Target, a BIG2 domain-containing protein from Paenibacillus lautus (possibly a single domain of it): MENGPTVSLTGITFTEKEKKLKAGTNVSTVLQAVYSDGTHSDLSSPAVYVSADSALVEIDALGRVTGHTPGDTYVEAVYEGFTTRLNVTVLLEDTDEFDPVDGYLKLDSYEYSLSEGSKLDLKVLLLDYSTQQEIDITRQTTFTSDHSDIAEVDEAGNLIGHKPGITQIYAQYKGSVTSANVLVVR

Starting design, a 67-residue minibinder: MKFEDDMKNMTLKELEELFEDFVEEFDELLDENPDMDEEDYKELVKEARRFMRMYRIYKRIKLEEQQ

Co-folded model of the target and the binder:
Amino acid sequence: MENGPTVSLTGITFTEKEKKLKAGTNVSTVLQAVYSDGTHSDLSSPAVYVSADSALVEIDALGRVTGHTPGDTYVEAVYEGFTTRLNVTVLLEDTDEFDPVDGYLKLDSYEYSLSEGSKLDLKVLLLDYSTQQEIDITRQTTFTSDHSDIAEVDEAGNLIGHKPGITQIYAQYKGSVTSANVLVVR
Amino acid sequence: MKFEDDMKNMTLKELEELFEDFVEEFDELLDENPDMDEEDYKELVKEARRFMRMYRIYKRIKLEEQQ
């Protein structure tokens, strides 16, 4: 109504911060706009949704989350340059005999940040879908960097920040590849 | 927010080029301003973190569209 100090969009939020669902099922989410006066309201236009890991969960344009593979991940929403996330746990369906499966390859983060001249110990994990056990396979992984003069990963899994800048690193194991962004700061 | 609108309509190739352009611009800005004060540097880092998050999000979206 009044425009005294301006009431403006300051963020977005899912009404829940976590969701759990069984593999093979789906749930709806609710996303709200957050304004500078602390009020929340429905969005006036559609948000864009994305899964951090579509092998574990998918999210459609209506914000419905489908669980595929047991494990922990999250979904994100983007609206007018703001982002928010919803943590999602997919639970094992407890009805079938165990089938051996290859694992899902992941880094222990999707983004890394470290100071110039410092090191950060990262891990590469192989997630067994049927048991939800994680195996640290860092030493069996091959690493590359788009800009190794900015940052690189040694054979032991140490991420080394050489100079301020941005790059991507890649971890590869038996034909599977995962990656993360790296920011080196001074 | 300028990154969202630009990235949403890009092809994957264009998005990768944008990322490399940002990386180069970030590097040049640091080289050209070695005496940047801490507050300006913190704001630059915040912008870089925002760019990287948006890039990761839209790269994921475009990879899923091309499967």
């Amino acid at each position: 109504m009044e425009n005294g100090p301006t009431v403006s969009l300051t963020g977005i939020t899912f009404t829940e911060k976590e969701k759990k669902l069984k593999a093979g099922t789906n749930v709806s989410t609710v996303l709200q706009a957050v304004y500078s006066d602390g009020t929340h309201s429905d969005l006036s236009s559609p948000a864009v949704y994305v899964s951090a890991d579509s092998a574990l969960v998918e999210i459609d344009a209506l914000g419905r989350v489908t669980g595929h593979t047991p494990g922990d991940t999250y979904v994100e929403a983007v609206y007018e340059g703001f982002t928010t996330r919803l943590n999602v746990t997919v639970l094992l369906e407890d009805t079938d005999e165990f089938d051996p499966v290859d694992g899902y390859l992941k880094l222990d983060s999707y983004e890394y940040s470290l100071s110039e001249g410092s090191k950060l110990d990262l891990k590469v994990l192989l997630l067994d879908y049927s048991t939800q056990q994680e195996i640290d396979i860092t030493r069996q992984t091959t690493f590359t960097s788009d800009h190794s003069d900015i940052a690189e990963v040694d054979e032991a899994g140490n991420l080394i920040g050489h100079k301020p800048g941005i790059t991507q690193i890649y971890a590869q194991y038996k034909g599977s590849v995962t990656s993360a962004n790296v920011l080196v700061v001074r | 927010m300028k990154f969202e609108d630009d990235m949403k309509n890009m092809t994957l190739k264009e998005l990768e080029e944008l990322f490399e352009d940002f990386v180069e611009e970030f590097d040049e800005l640091l080289d050209e301003n070695p005496d940047m004060d801490e507050e300006d540097y913190k704001e630059l880092v915040k912008e870089a973190r925002r760019f990287m998050r948006m890039y990761r999000i839209y790269k994921r979206i475009k990879l899923e569209e091309q499967q």

The site includes target strand residues G165, I166, Q168, N181, L183 and V185, along with loop residues Y110, K163, P164 and R186. The starting binder meets it mainly with helices 2 and 3, and also reaches target V50, E76 and V78. All structures and binding outcomes here are computed, with no measurements behind them. Each trial is compared with the best design so far, called the parent sequence.

## Trial 1: L30K

What does lysine do in place of binder L30, on helix 2?

Prediction: L30K is expected to reduce affinity sharply, and is dropped. L30 rests against target P164, whereas the variant cannot be placed reliably. A charged side chain probably makes a poor partner for the nonpolar proline ring.

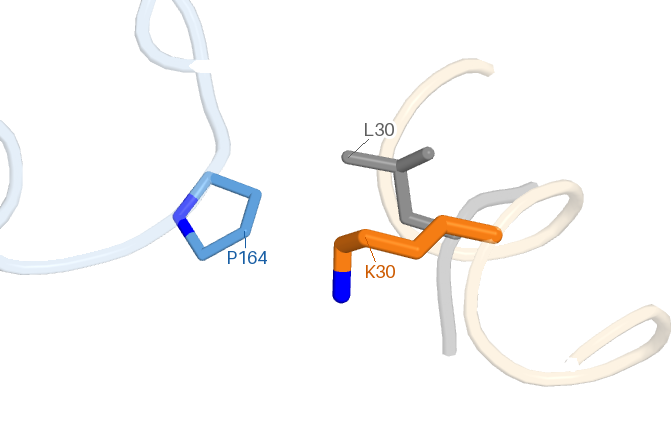
L30K beside target P164, with the old side chain gray, the new one orange and target residues blue. Dashes in these pictures mark polar contacts in a single prediction; the text counts only contacts that most of the models share.

## Trial 2: R56H

How does histidine compare with binder R56, on helix 3?

Prediction: R56H is computed to be favorable and joins the parent sequence. R56 hydrogen-bonds to target Y74 and forms salt bridges with E76 and E111, but sits near the similarly charged R85. H56 instead lies against target Y110. Ring contact and relief from repulsion may outweigh the lost bonds, which include one from binder M52's backbone to target N181.

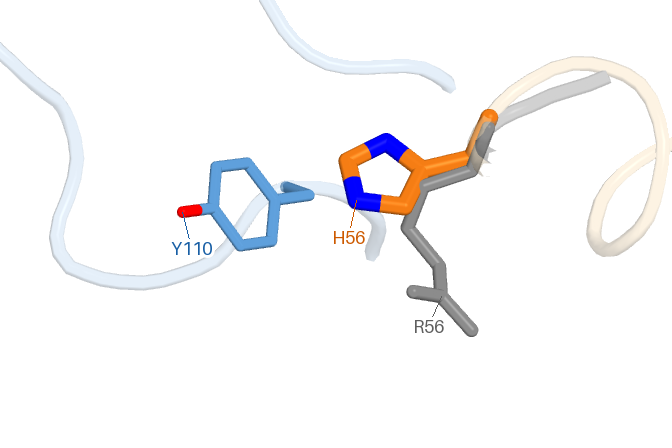
R56H near target Y110, with the old binder overlaid on the new pose.

## Trial 3: E38L

What follows when binder E38, early in helix 3, becomes leucine?

Prediction: E38L is predicted to be very damaging and is discarded. E38 only grazes target R186, yet the variant has no dependable pose. An acid may suit the arginine's surroundings, though so light a contact hardly explains the size of the loss.

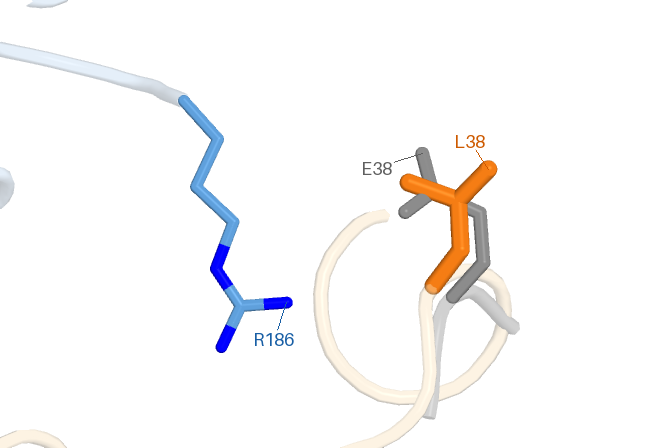
E38L near target R186, with the variant overlaid on the earlier pose.

## Trial 4: F26W

How does tryptophan fare at binder F26, on helix 2?

Prediction: F26W is computed to be unfavorable, so F26 stays. Both rings cover target G165, I166 and L183, and the variant even adds contacts through binder A48 and Y55. The contacts do not explain the decline; the larger ring may fit less comfortably.

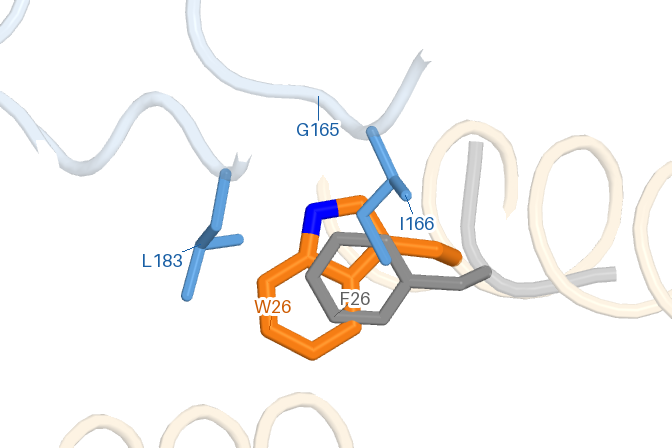
F26W against target G165, I166 and L183.

## Trial 5: Y41E

What if binder Y41, on helix 3, becomes glutamate?

Prediction: Y41E is predicted to be tolerated, without a gain, and is not kept. Y41 touches target V185 and R186 and hydrogen-bonds to the R186 backbone. E41 forms a salt bridge with R186, perhaps offsetting the loss of the V185 contact and of the backbone bonds from binder Y41 and M36.

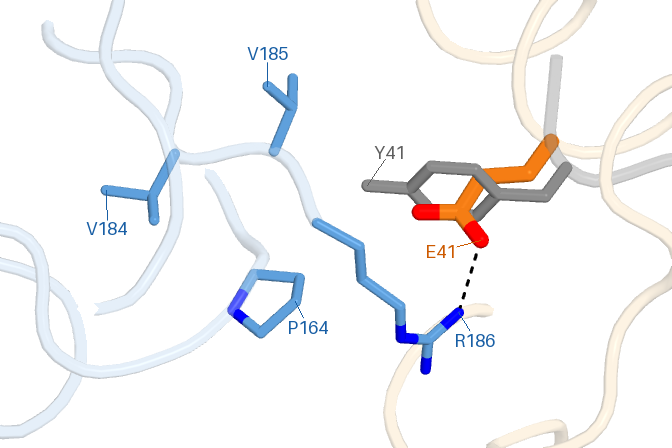
Y41E among target P164, V184, V185 and R186.

## Trial 6: D27T

What does threonine change at binder D27, on helix 2?

Prediction: D27T leaves predicted affinity about the same, so D27 remains. The aspartate touches target G165 and hydrogen-bonds to the I166 backbone, while threonine just brushes I150. These aspartate contacts seem dispensable.

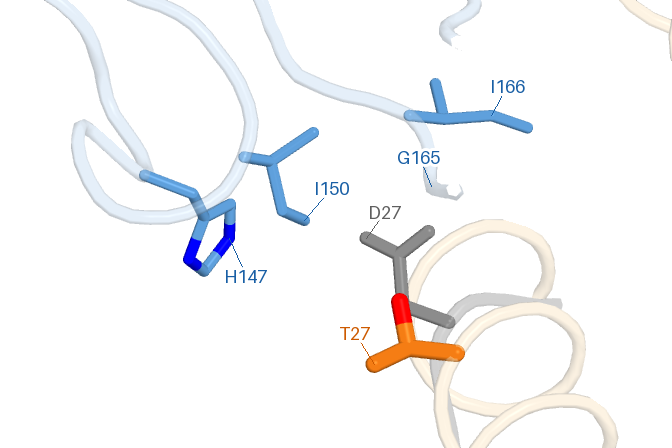
D27T near target H147, I150, G165 and I166.

## Trial 7: V23W

What happens with tryptophan at binder V23, on helix 2?

Prediction: With V23W, predicted affinity decreases steeply, and the edit is rejected. V23 nestles against target I166, but the variant finds no convincing placement. The bulky ring probably keeps the helix from settling onto the strand.

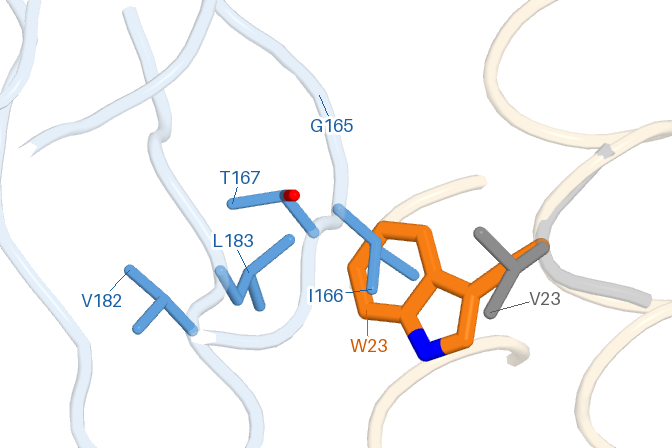
V23W near target G165, I166 and L183, with the variant overlaid on the earlier pose.

## Trial 8: E16L

What is the effect of leucine at binder E16, on helix 2?

Prediction: E16L is expected to enhance affinity and is carried forward. Neither residue consistently touches the target, and the new proximity of binder E20 to target D146 pairs like charges. The contacts leave the gain unexplained.

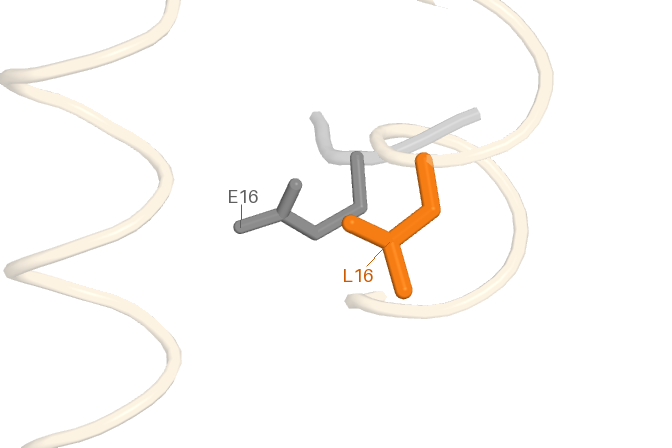
E16L, with no target residue close enough to draw.

## Trial 9: E38D and M52L

How do E38D and M52L act together on binder helix 3?

Prediction: The pair is predicted to be advantageous, and both edits enter the parent sequence. E38 has no lasting target contact in this parent, whereas the shorter D38 forms a salt bridge with R186. L52 keeps methionine's contacts with target I166 and N181 but gives up L183. Charge pairing or a less flexible hydrophobic side chain could help, but neither edit is tested alone.

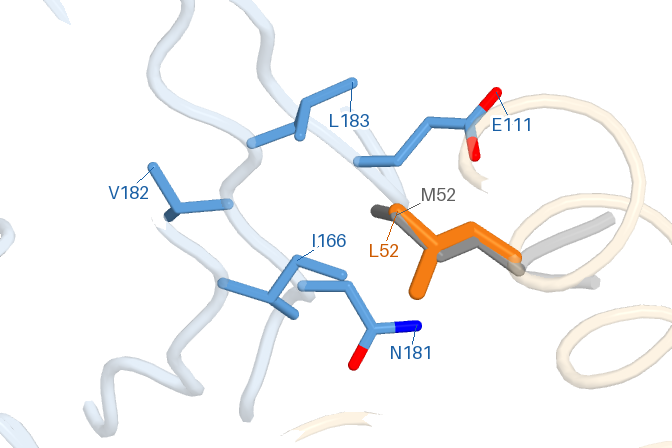
M52L near target I166, N181 and L183.

## Trial 10: Y41H and H56R

What comes of combining Y41H with H56R on binder helix 3?

Prediction: Together they are computed to be highly unfavorable, and neither is kept. In the parent sequence, Y41 engages target V185 and R186, and H56 meets Y110. The variant has no trustworthy pose. Arginine's return may contribute, given trial 2, but the blame cannot be divided.

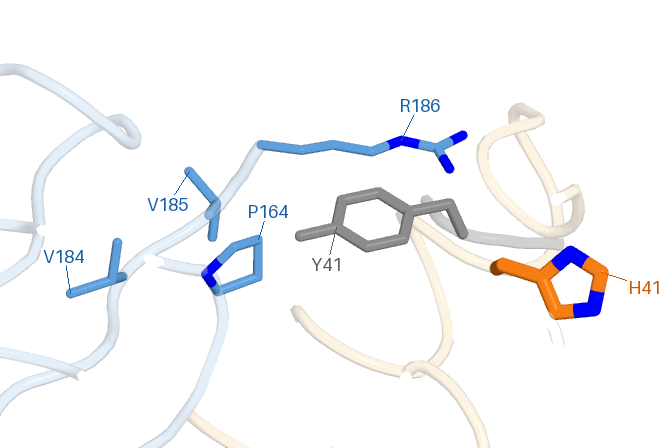
Y41H near target V185 and R186, with the variant overlaid on the earlier pose.

## Trial 11: D27N

What does asparagine do at binder D27?

Prediction: Predicted affinity increases with D27N, which is adopted. In this parent, D27 only skims target K163. N27 hydrogen-bonds to the I166 backbone, and binder D31 gains a salt bridge with K163. An amide can both donate and accept hydrogen bonds, which may suit the exposed backbone.

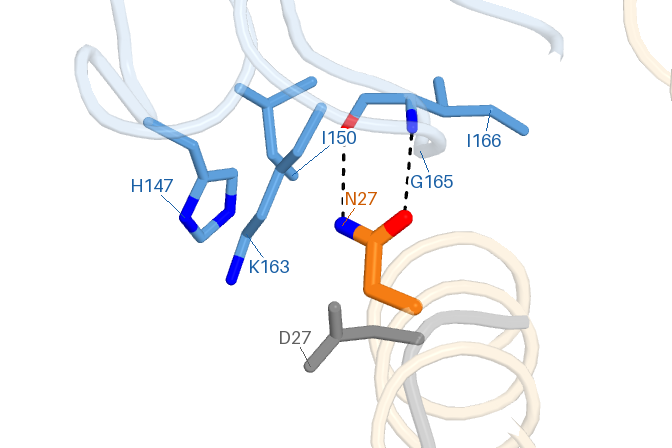
D27N near target K163, G165 and I166.

## Trial 12: N27Y

How does tyrosine compare with binder N27?

Prediction: N27Y is expected to reduce affinity greatly, so N27 stays. Y27 loses the bond to target I166 and makes only glancing contact with K163 and P164. Binder R53 gains a hydrogen bond to target Y110, but the salt bridges of binder D31 and D38 disappear. Since threonine is tolerated without the I166 bond, bulk that shifts the binder is a plausible cause.

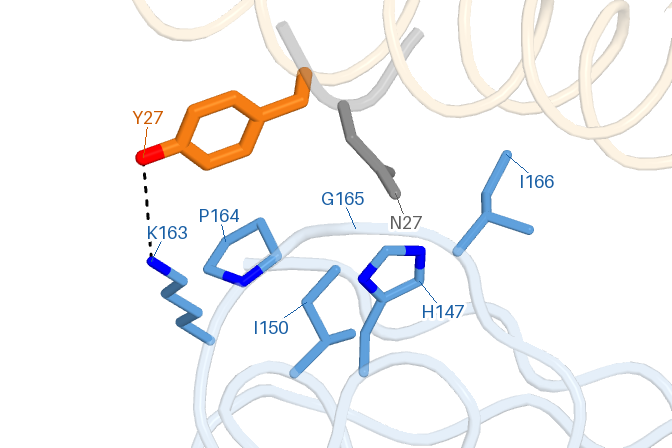
N27Y near target K163, P164 and I166.

## Trial 13: K2D

What does K2D, a charge reversal in the binder's N-terminal loop, do?

Prediction: K2D is computed to be neutral and is left out. Neither side chain has a stable target contact, which fits the lack of change.

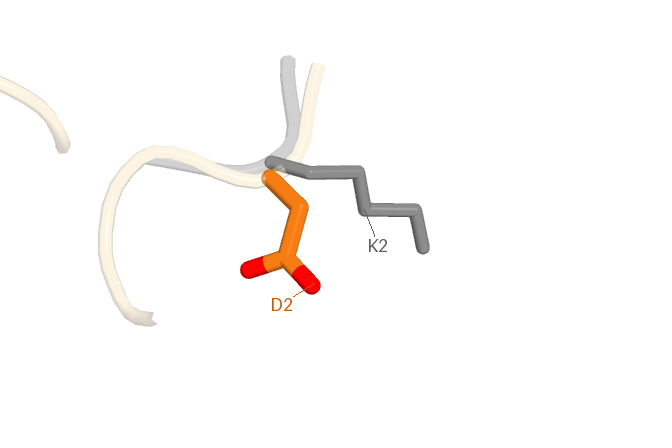
K2D, with no target residue within drawing range.

## Trial 14: F19G

What happens when binder F19, on helix 2, becomes glycine?

Prediction: F19G is predicted to be severely damaging, and F19 is retained. Its ring lies across target Q168 and N181, which glycine cannot reach. Lost packing and glycine's tendency to loosen helices may both matter.

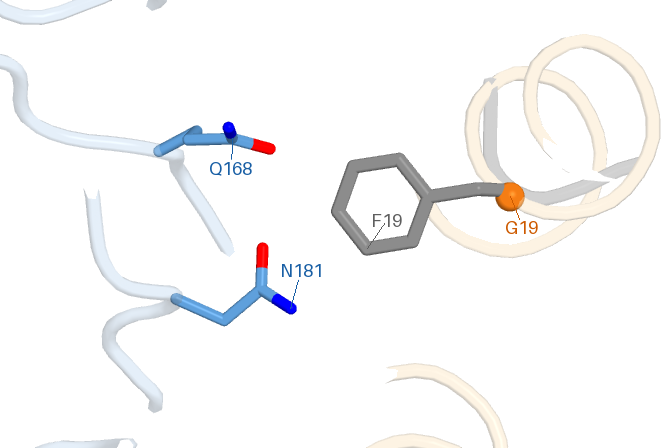
F19G beside target Q168 and N181.

## Trial 15: Q66L

What does leucine change at binder Q66, near the end of helix 3?

Prediction: Q66L is expected to leave affinity essentially unchanged and is not taken up. Neither residue maintains contact with the target, so the added hydrophobic surface appears to go unused.

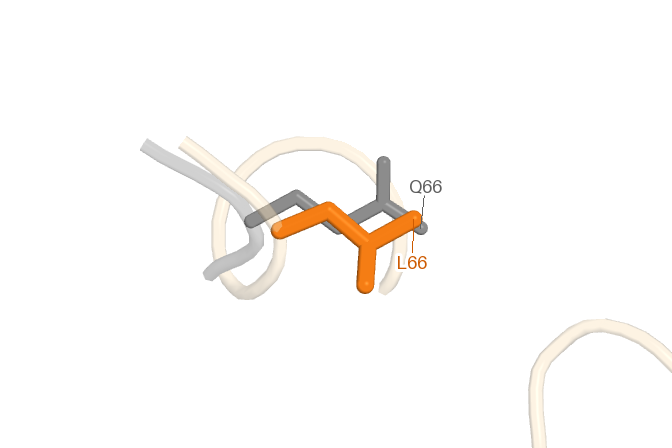
Q66L, with no target residue near enough to show.

## Trial 16: Y41H and E64A

How does Y41H fare alongside E64A on binder helix 3?

Prediction: Predicted affinity decreases with this pair, and the parent sequence stands. Like tyrosine, H41 touches target R186 and hydrogen-bonds to its backbone. Position 64 makes no regular target contact with either side chain. The contacts do not account for the decline, and neither edit is isolated.

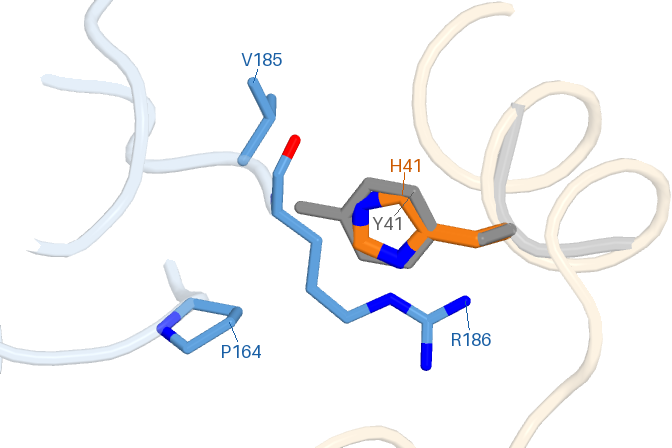
Y41H near target P164, V185 and R186, with the old binder overlaid on the new pose.

## What this target wants

The best design carries E16L, D27N, E38D, M52L and R56H. It is predicted to bind far better than the start, with a confidently modelled interface.

Final sequence: MKFEDDMKNMTLKELLELFEDFVEEFNELLDENPDMDDEDYKELVKEARRFLRMYHIYKRIKLEEQQ

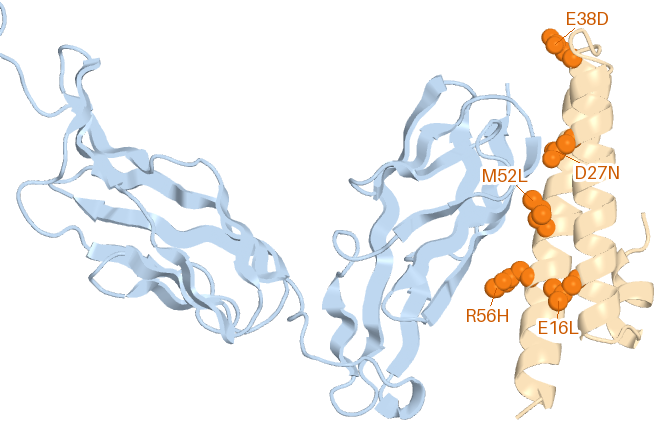
The final complex, with the target pale blue, the binder pale orange and changed side chains as orange spheres.

The predictions favor a closely fitted hydrophobic face. Binder F22, V23, F26 and L52 gather around target I166, while F19 covers Q168 and N181, L30 meets P164, and V45 meets V185. At binder position 56, they favor histidine against target Y110 over arginine. Leucine is preferred to glutamate at 16, for reasons the contacts do not reveal.

Polar partners complete the modelled interface: binder N27 at the target I166 backbone, D31 at K163, R49 at S113, and D38 and Y41 at R186. Glutamate is also tolerated at 41.

The predictions argue against tryptophan at binder positions 23 and 26, tyrosine at 27, lysine at 30, leucine at 38 and glycine at 19. Histidine at 41 also warrants caution, though it is tried only alongside other edits.